Scientist: The target is a cysteine-rich secretory protein family member from Beggiatoa: MHAAFQRVLVLTNTARQQVGALPLQLSPILMQSAQKQADEMACYDYIDHVDRQGGVVGDRLQALGYIFRFAGENLSVGLQSPNEIMAGWLQSAGHRANILKPEFTVMGLGYAYRVDGCYQHYWVQVFASPLF

The starting binder is: MEEYRKVIFKRKGGKTLLIIKDYYPDSGEEETEYYEAVPDPDDSFLELRRITEEEAEELEEEVEDSDDERVYFFRRR

Predicted structure:
């Protein structure tokens, strides 16, 4: 678990370095938000930025007391390895835009496994920068 | 005595108004800033964008009976 998160962080910051963006740091609040969404998607076997309460990533961060200027979220289901999920995200324009956004300063990651789920592997990557 | 920041969120129907109030006891000044949430079409990204007081008054009418209102306090020193 921790090794996989470190790998995703390294791959994210490597991609950011290649375009001149500063490295992201893990934030405990963003980690909590990402893991909650990963757990929910696995528990209810779905993929969506909108959770069952009708909230998106910004609502979840605000509920945890994180006051963002920008917030972003990437989702991946089905693929297990950090290399695979990062390759997929970087090949998608919307996901890549979140990874490379120079204004983001912090990141969080969540991962859930459900053997009998439609996707088995559920990944969430959350980004933010503080409003103040 | 101490400078502090009050942050108010009001959300209804997918709209968010954020109000920041800063209190400066030494000068007696109070500053207020207003923001709205601007999501992208597929809900993967959001910006809190600063808006004018007039825009905030209009938005406040839309979120007046908010289902989700939160207040946070921060000490600045």

Colleague: The structures and the changes in binding are all predictions, not measurements.

Scientist: True or false: with valine in place of Leu18 and tryptophan in place of Leu46, the binder no longer binds as well as the starting design.

Colleague: True, it is predicted to bind far less well, with no reliable pose. The binder's Leu18 only grazes the target, but Leu46 rests against the target's Val56, Gly58 and Phe68 and makes a backbone hydrogen bond with Ala71. Tryptophan may be too bulky there, though the two changes can't be separated.

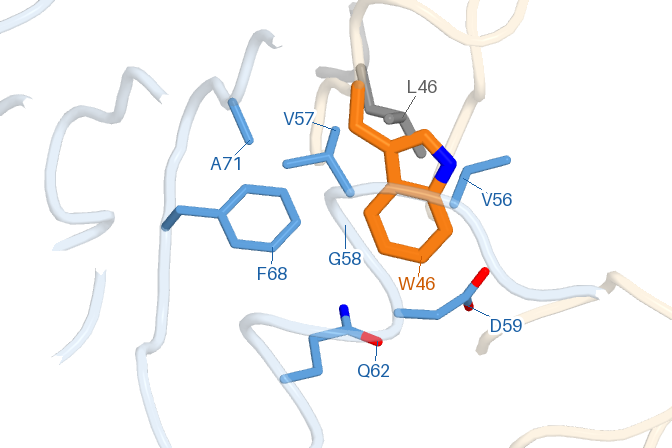
Tryptophan in place of Leu46 near the target's Val56, Gly58, Phe68 and Ala71, with the old side chain gray, the new one orange and target residues blue. Each close-up shows one of several predicted models, with close polar atoms joined by dashes; the text follows the consensus of the predictions, so the two can differ.

Scientist: Suppose we introduce tyrosine in place of Phe74. What happens to binding?

Colleague: Predicted binding stays put. On the binder's fifth strand, phenylalanine lies against the target's Ile67 and Phe132. Tyrosine keeps Phe132, loses Ile67 and hydrogen-bonds to the backbone of Gly65, apparently an even trade. The starting binder remains the working design.

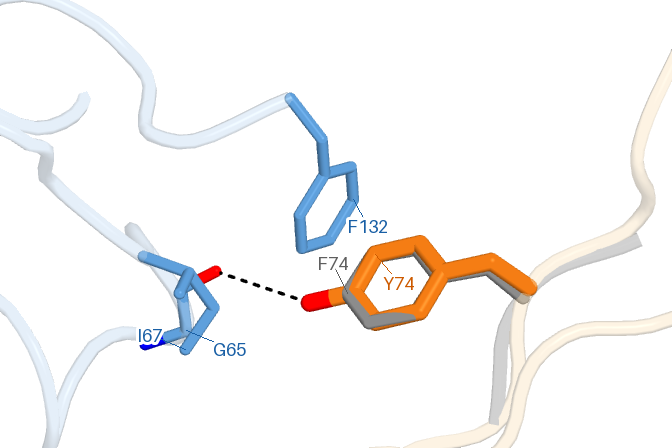
Tyrosine in place of Phe74, with the target's Gly65, Ile67 and Phe132.

Scientist: Is the binder improved by valine in place of Leu46?

Colleague: It appears so, and the predicted gain is large. Valine gives up the target's Val56 and Gly58, keeps Phe68 and now nestles against Ala71, whose backbone hydrogen bond survives. Valine favors strands, and its compact shape may help the binder's fourth strand settle against the target's strand. This becomes the working design.

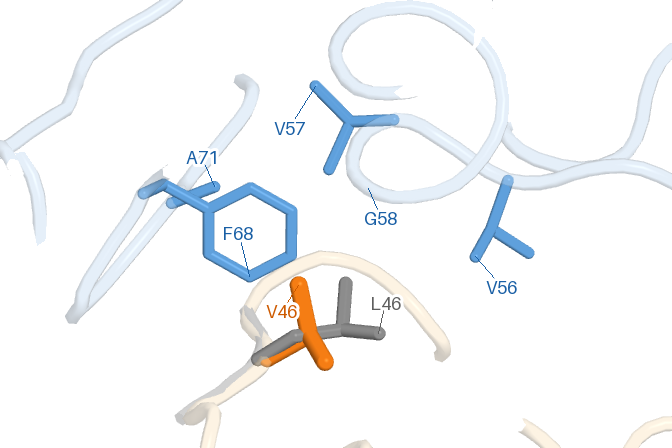
Valine in place of Leu46, with the target's Val56, Gly58, Phe68 and Ala71.

Scientist: Predict the direction in which lysine in place of Arg5 shifts affinity.

Colleague: Neither direction; predicted affinity is about unchanged. Both are long, flexible and positive, and either one reaches from the binder's first strand to lie against the target's Phe132. Arginine stays.

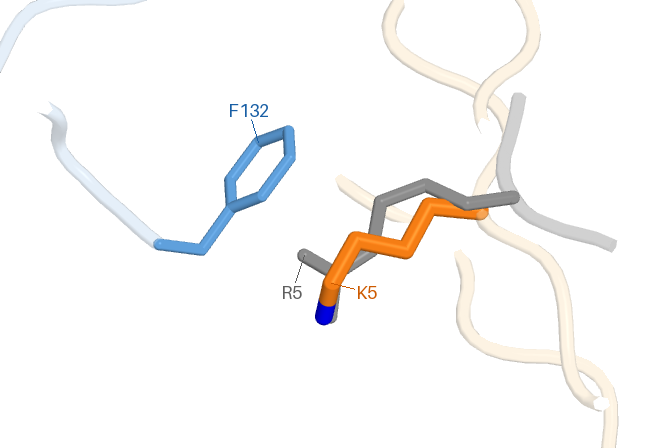
Lysine in place of Arg5, with the target's Phe132.

Scientist: Could phenylalanine in place of Arg70 boost affinity?

Colleague: No, predicted binding stays level. This fifth-strand binder residue touches the target's Ala63 before and after. A lone methyl group probably offers the ring little extra surface to bury, so the change is dropped.

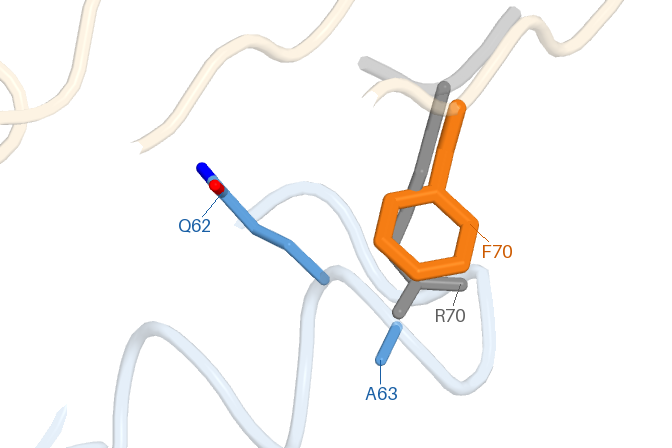
Phenylalanine in place of Arg70, with the target's Gln62 and Ala63.

Scientist: If the binder carried glutamate in place of Phe45, would binding get stronger?

Colleague: No, it is predicted to weaken instead. On the fourth strand, the ring sits against the target's Phe70, Lys101 and Phe104. Glutamate forms a salt bridge with Lys101 but loses both aromatic partners. The binder's Ser44 also loses its hydrogen bond to the target's Asn98, while the binder's Asp43 picks up Val50. An ion pair seems a poor substitute for aromatic packing here, and Phe45 stays.

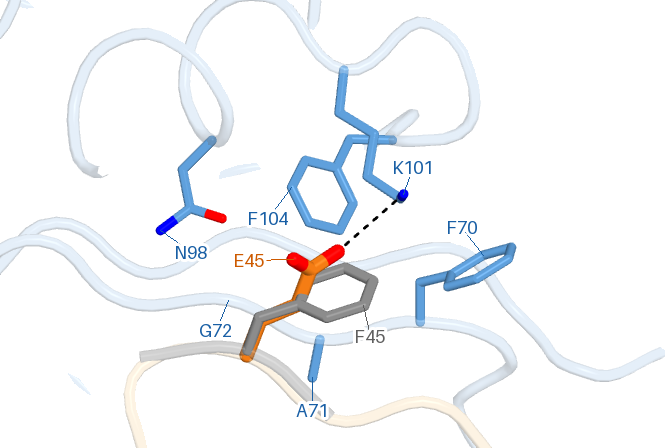
Glutamate in place of Phe45, with the target's Phe70, Asn98, Lys101 and Phe104.

Scientist: True or false: with tyrosine in place of Arg70, the binder no longer binds as well as the working design.

Colleague: False; it is predicted to bind about as well. Like arginine and phenylalanine, tyrosine simply leans on the target's Ala63, and its hydroxyl finds no partner. Arginine remains.

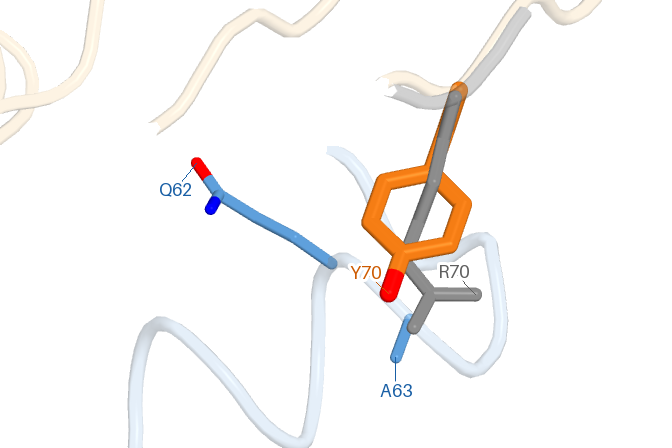
Tyrosine in place of Arg70, with the target's Gln62 and Ala63.

Scientist: Say we introduce tryptophan in place of Arg5. What happens to binding?

Colleague: Predicted binding decreases, so arginine stays. Tryptophan still meets the target's Phe132, but the binder's Val46 loses its packing against the target's Ala71. Since lysine is tolerated, the position may prefer a flexible, positive side chain, although the local contacts don't explain the drop.

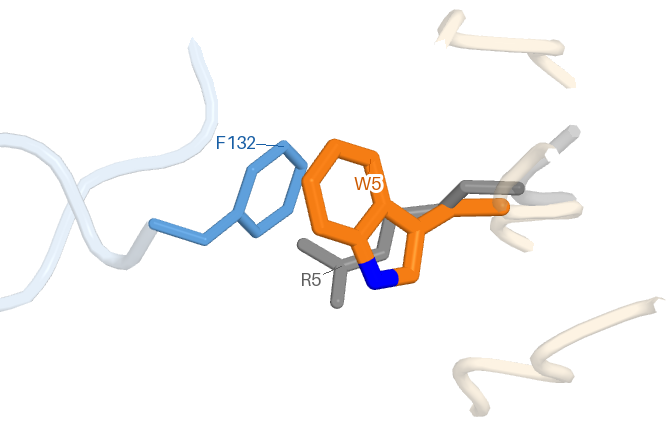
Tryptophan in place of Arg5, with the target's Phe132.

Scientist: Is the binder improved by tyrosine in place of Arg11 together with isoleucine in place of Ser44?

Colleague: It appears not; predicted binding worsens greatly. On the first strand, Arg11 forms a salt bridge with the target's Asp59 and a hydrogen bond to the Gly54 backbone, whereas tyrosine holds no lasting contact. In the binder's loop, isoleucine keeps serine's contact with the target's His49 and backbone bonds to Glu73 and Asn98, and adds Gly94. Farther off, the binder's Arg70 and Tyr72 let go of the target's Ala63, Gln62 and Gly65. Neither change can be blamed alone, and both are dropped.

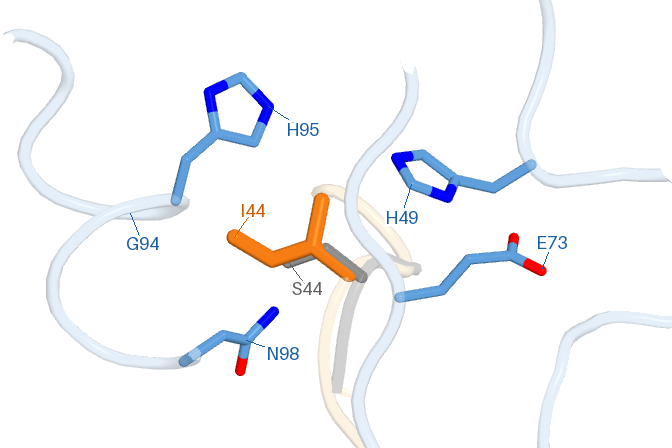
Isoleucine in place of Ser44, with the target's His49, Glu73, Gly94 and Asn98.

Scientist: Which way does serine in place of Arg11 shift affinity?

Colleague: Neither way; predicted affinity holds about steady. Serine loses the links to the target's Asp59 and Gly54 and only brushes Gln62. The salt bridge therefore seems dispensable, and its loss alone is unlikely to explain the previous variant. The working design is unchanged.

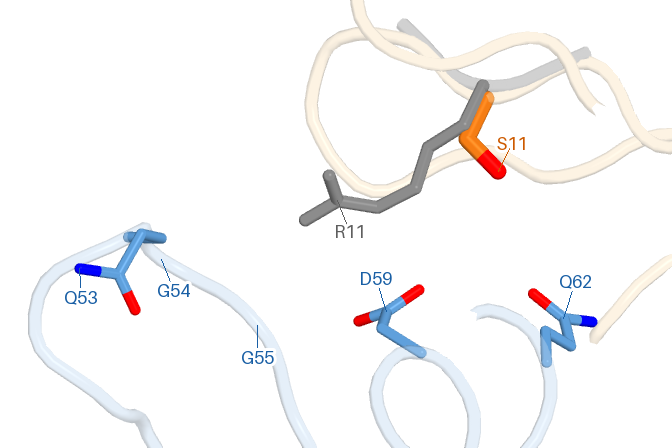
Serine in place of Arg11, with the target's Gly54, Asp59 and Gln62.

Scientist: Could lysine in place of Arg11, with glycine in place of Asp43, boost affinity?

Colleague: Yes, the pair is predicted to boost binding. Lysine keeps the salt bridge to the target's Asp59 but not the bond to Gly54. In the binder's loop, Asp43 rests on the target's Val56, while glycine only skims His49, Val56 and Val57. Glycine might relax the loop or remove an awkward charge, but the contacts show no clear gain and neither change earns the credit alone. Both enter the working design.

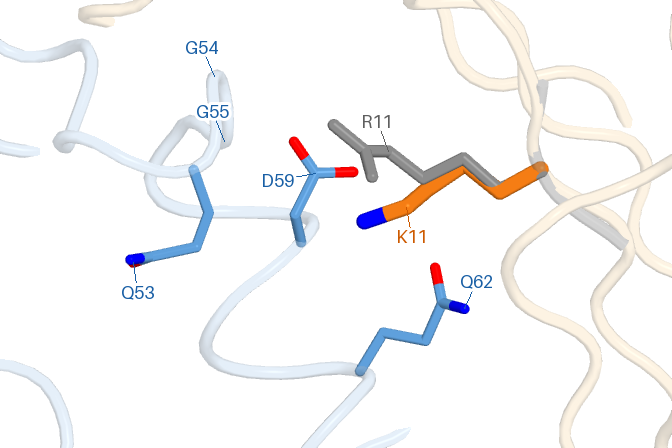
Lysine in place of Arg11, with the target's Gly54, Asp59 and Gln62.

Scientist: If the binder carried methionine in place of both Lys11 and Glu47, would binding get stronger?

Colleague: No, it is predicted to weaken sharply, and no dependable pose emerges. In the working design, Lys11 pairs with the target's Asp59, and Glu47, on the fourth strand, lies against the target's Phe70. The serine variant suggests that position 11 can do without its charge, which casts some suspicion on replacing Glu47, but that change isn't isolated. Both charged residues stay.

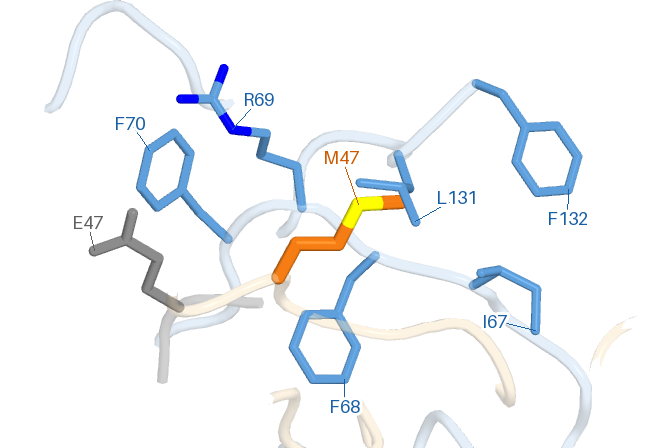
Methionine in place of Glu47, laid onto the earlier design's pose, with the target's Phe68, Arg69 and Phe70.

Scientist: True or false: with alanine in place of Leu18, the binder no longer binds as well as the working design.

Colleague: False; predicted binding is much the same. From the second strand, leucine just grazes the target's Ile67 and Leu131, so little seems lost when alanine falls short of them. Leucine is kept.

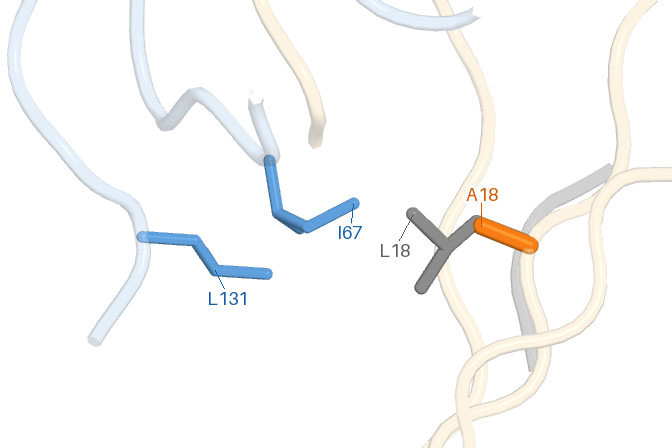
Alanine in place of Leu18, with the target's Ile67 and Leu131.

Scientist: Suppose we introduce glutamine in place of Leu48. What happens?

Colleague: Predicted binding stays put. This fourth-strand residue keeps its contact with the target's Phe68 and its backbone hydrogen bond with Arg69. Glutamine adds a hydrogen bond to Gln62 and packing against Arg69 and Leu131, while the target's Ile67 trades the binder's Phe9 for Tyr72. The cost of partly burying a polar group may cancel those gains, and leucine remains.

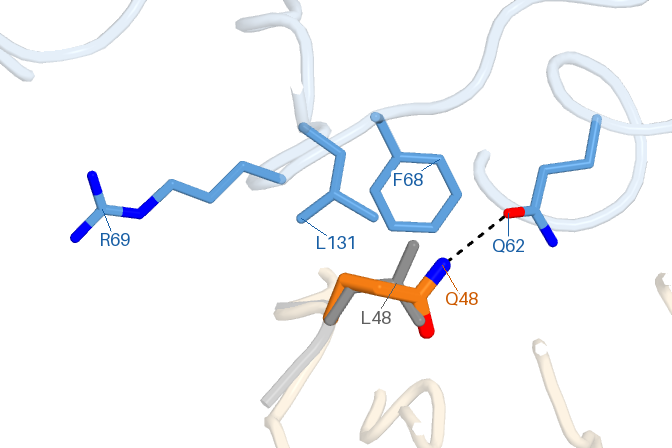
Glutamine in place of Leu48, with the target's Gln62, Phe68, Arg69 and Leu131.

Scientist: Is the binder improved by phenylalanine in place of Leu18?

Colleague: It appears not; predicted binding worsens. Where leucine skims the target's Ile67 and Leu131, the ring reaches Gln62, as does a new hydrogen bond from the binder's Tyr72. But the binder's Phe9 loses the target's Ile67, and its Ile20 loses Phe132. With alanine tolerated, the likely trouble is bulk displacing the neighbors. Leucine stays.

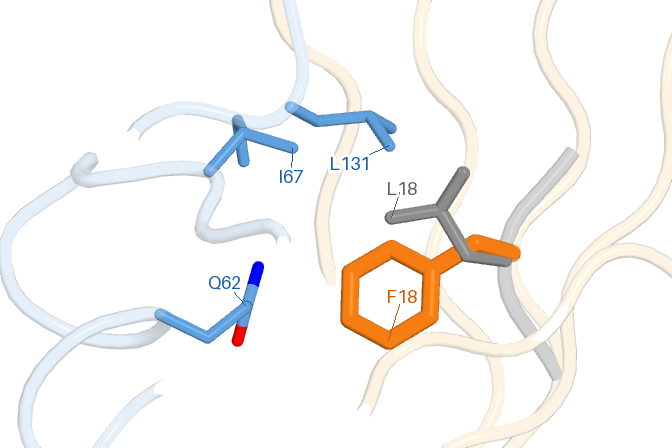
Phenylalanine in place of Leu18, with the target's Gln62, Ile67 and Leu131.

Scientist: Predict how tryptophan in place of Val46, plus methionine in place of Phe74, shifts affinity.

Colleague: Downward; predicted affinity drops a long way. Tryptophan keeps valine's contact with the target's Phe68 and backbone bond with Ala71, and spreads over Gly58, Gln62 and Ala71. Methionine loses phenylalanine's hold on the target's Ile67 and Phe132, and the binder's Val7, Leu48 and Arg70 lose packing too. Both variants with Trp46 fare badly, which suggests crowding, but each includes another change. The working design stands.

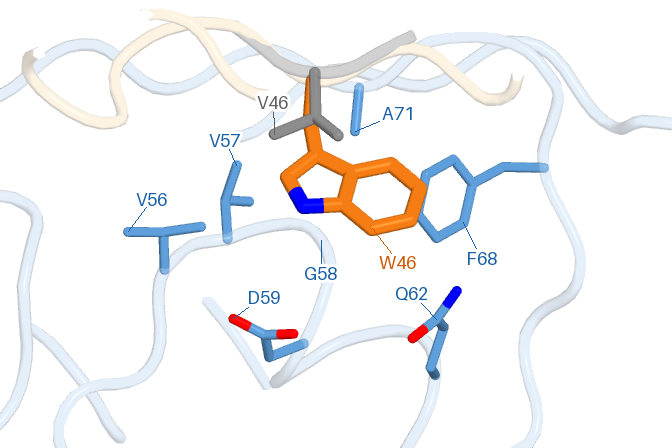
Tryptophan in place of Val46, with the target's Gly58, Gln62, Phe68 and Ala71.

Scientist: Could glutamate in place of Asp42 boost affinity?

Colleague: No, predicted binding stays level. Either acid in this binder loop makes only glancing contact with the target's His49, so the extra length seems to buy nothing. Aspartate stays.

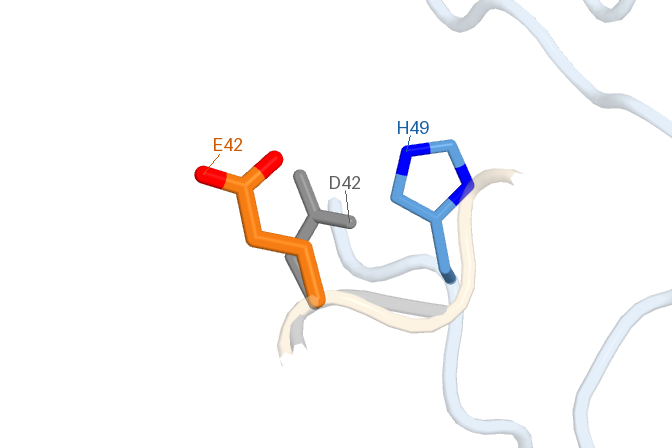
Glutamate in place of Asp42, with the target's His49.

Scientist: If the binder carried isoleucine in place of Phe9, would binding get stronger?

Colleague: Yes, it is predicted to get stronger. On the first strand, phenylalanine touches the target's Gln62 and Ile67, while isoleucine keeps only Gln62. The contacts don't explain the gain, though a smaller, strand-favoring side chain may fit more comfortably. The change is kept.

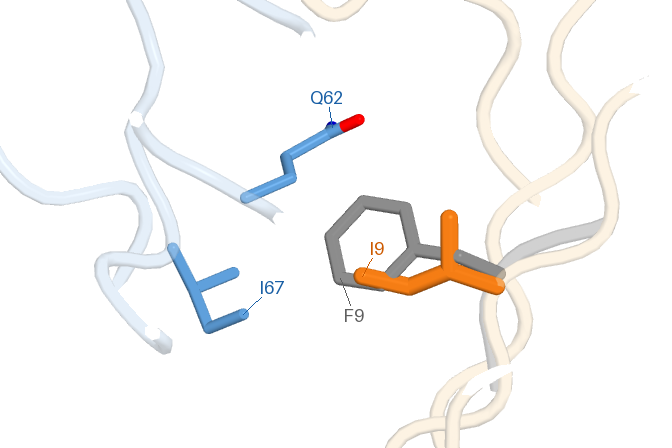
Isoleucine in place of Phe9, with the target's Gln62 and Ile67.

Scientist: Which design is best overall?

Colleague: That one, with Ile9, Lys11, Gly43 and Val46, is predicted to bind far better than the starting binder, in a confidently modelled pose: MEEYRKVIIKKKGGKTLLIIKDYYPDSGEEETEYYEAVPDPDGSFVELRRITEEEAEELEEEVEDSDDERVYFFRRR

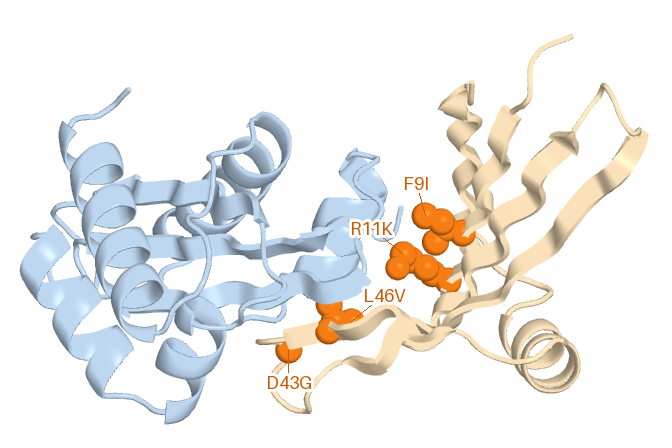
The final complex, with the target pale blue, the binder pale orange and side chains that differ from the start as orange spheres.

Scientist: So what does this target want from a binder?

Colleague: The predictions favor pairing with its exposed strand, through backbone bonds from binder positions 44, 46 and 48 to the target's Glu73, Ala71 and Arg69. Along that stretch, they favor an aromatic ring at 45 for the target's Phe70 and Phe104, and compact valine at 46 for Phe68. Nearby, the binder's Val7, Ile20, Tyr35 and Phe74 cover the target's hydrophobic Ile67, Leu131 and Phe132, with tyrosine also acceptable at 74.

Elsewhere on the binder, they favor isoleucine at 9, arginine or lysine at 5, and Lys11 together with Gly43, while positions 42, 48 and 70 tolerate the alternatives tried. They disfavor glutamate at 45, tryptophan at 5 and phenylalanine at 18. With less certainty, since these come paired with other changes, they also argue against tryptophan at 46, isoleucine at 44 and methionine at 47 or 74.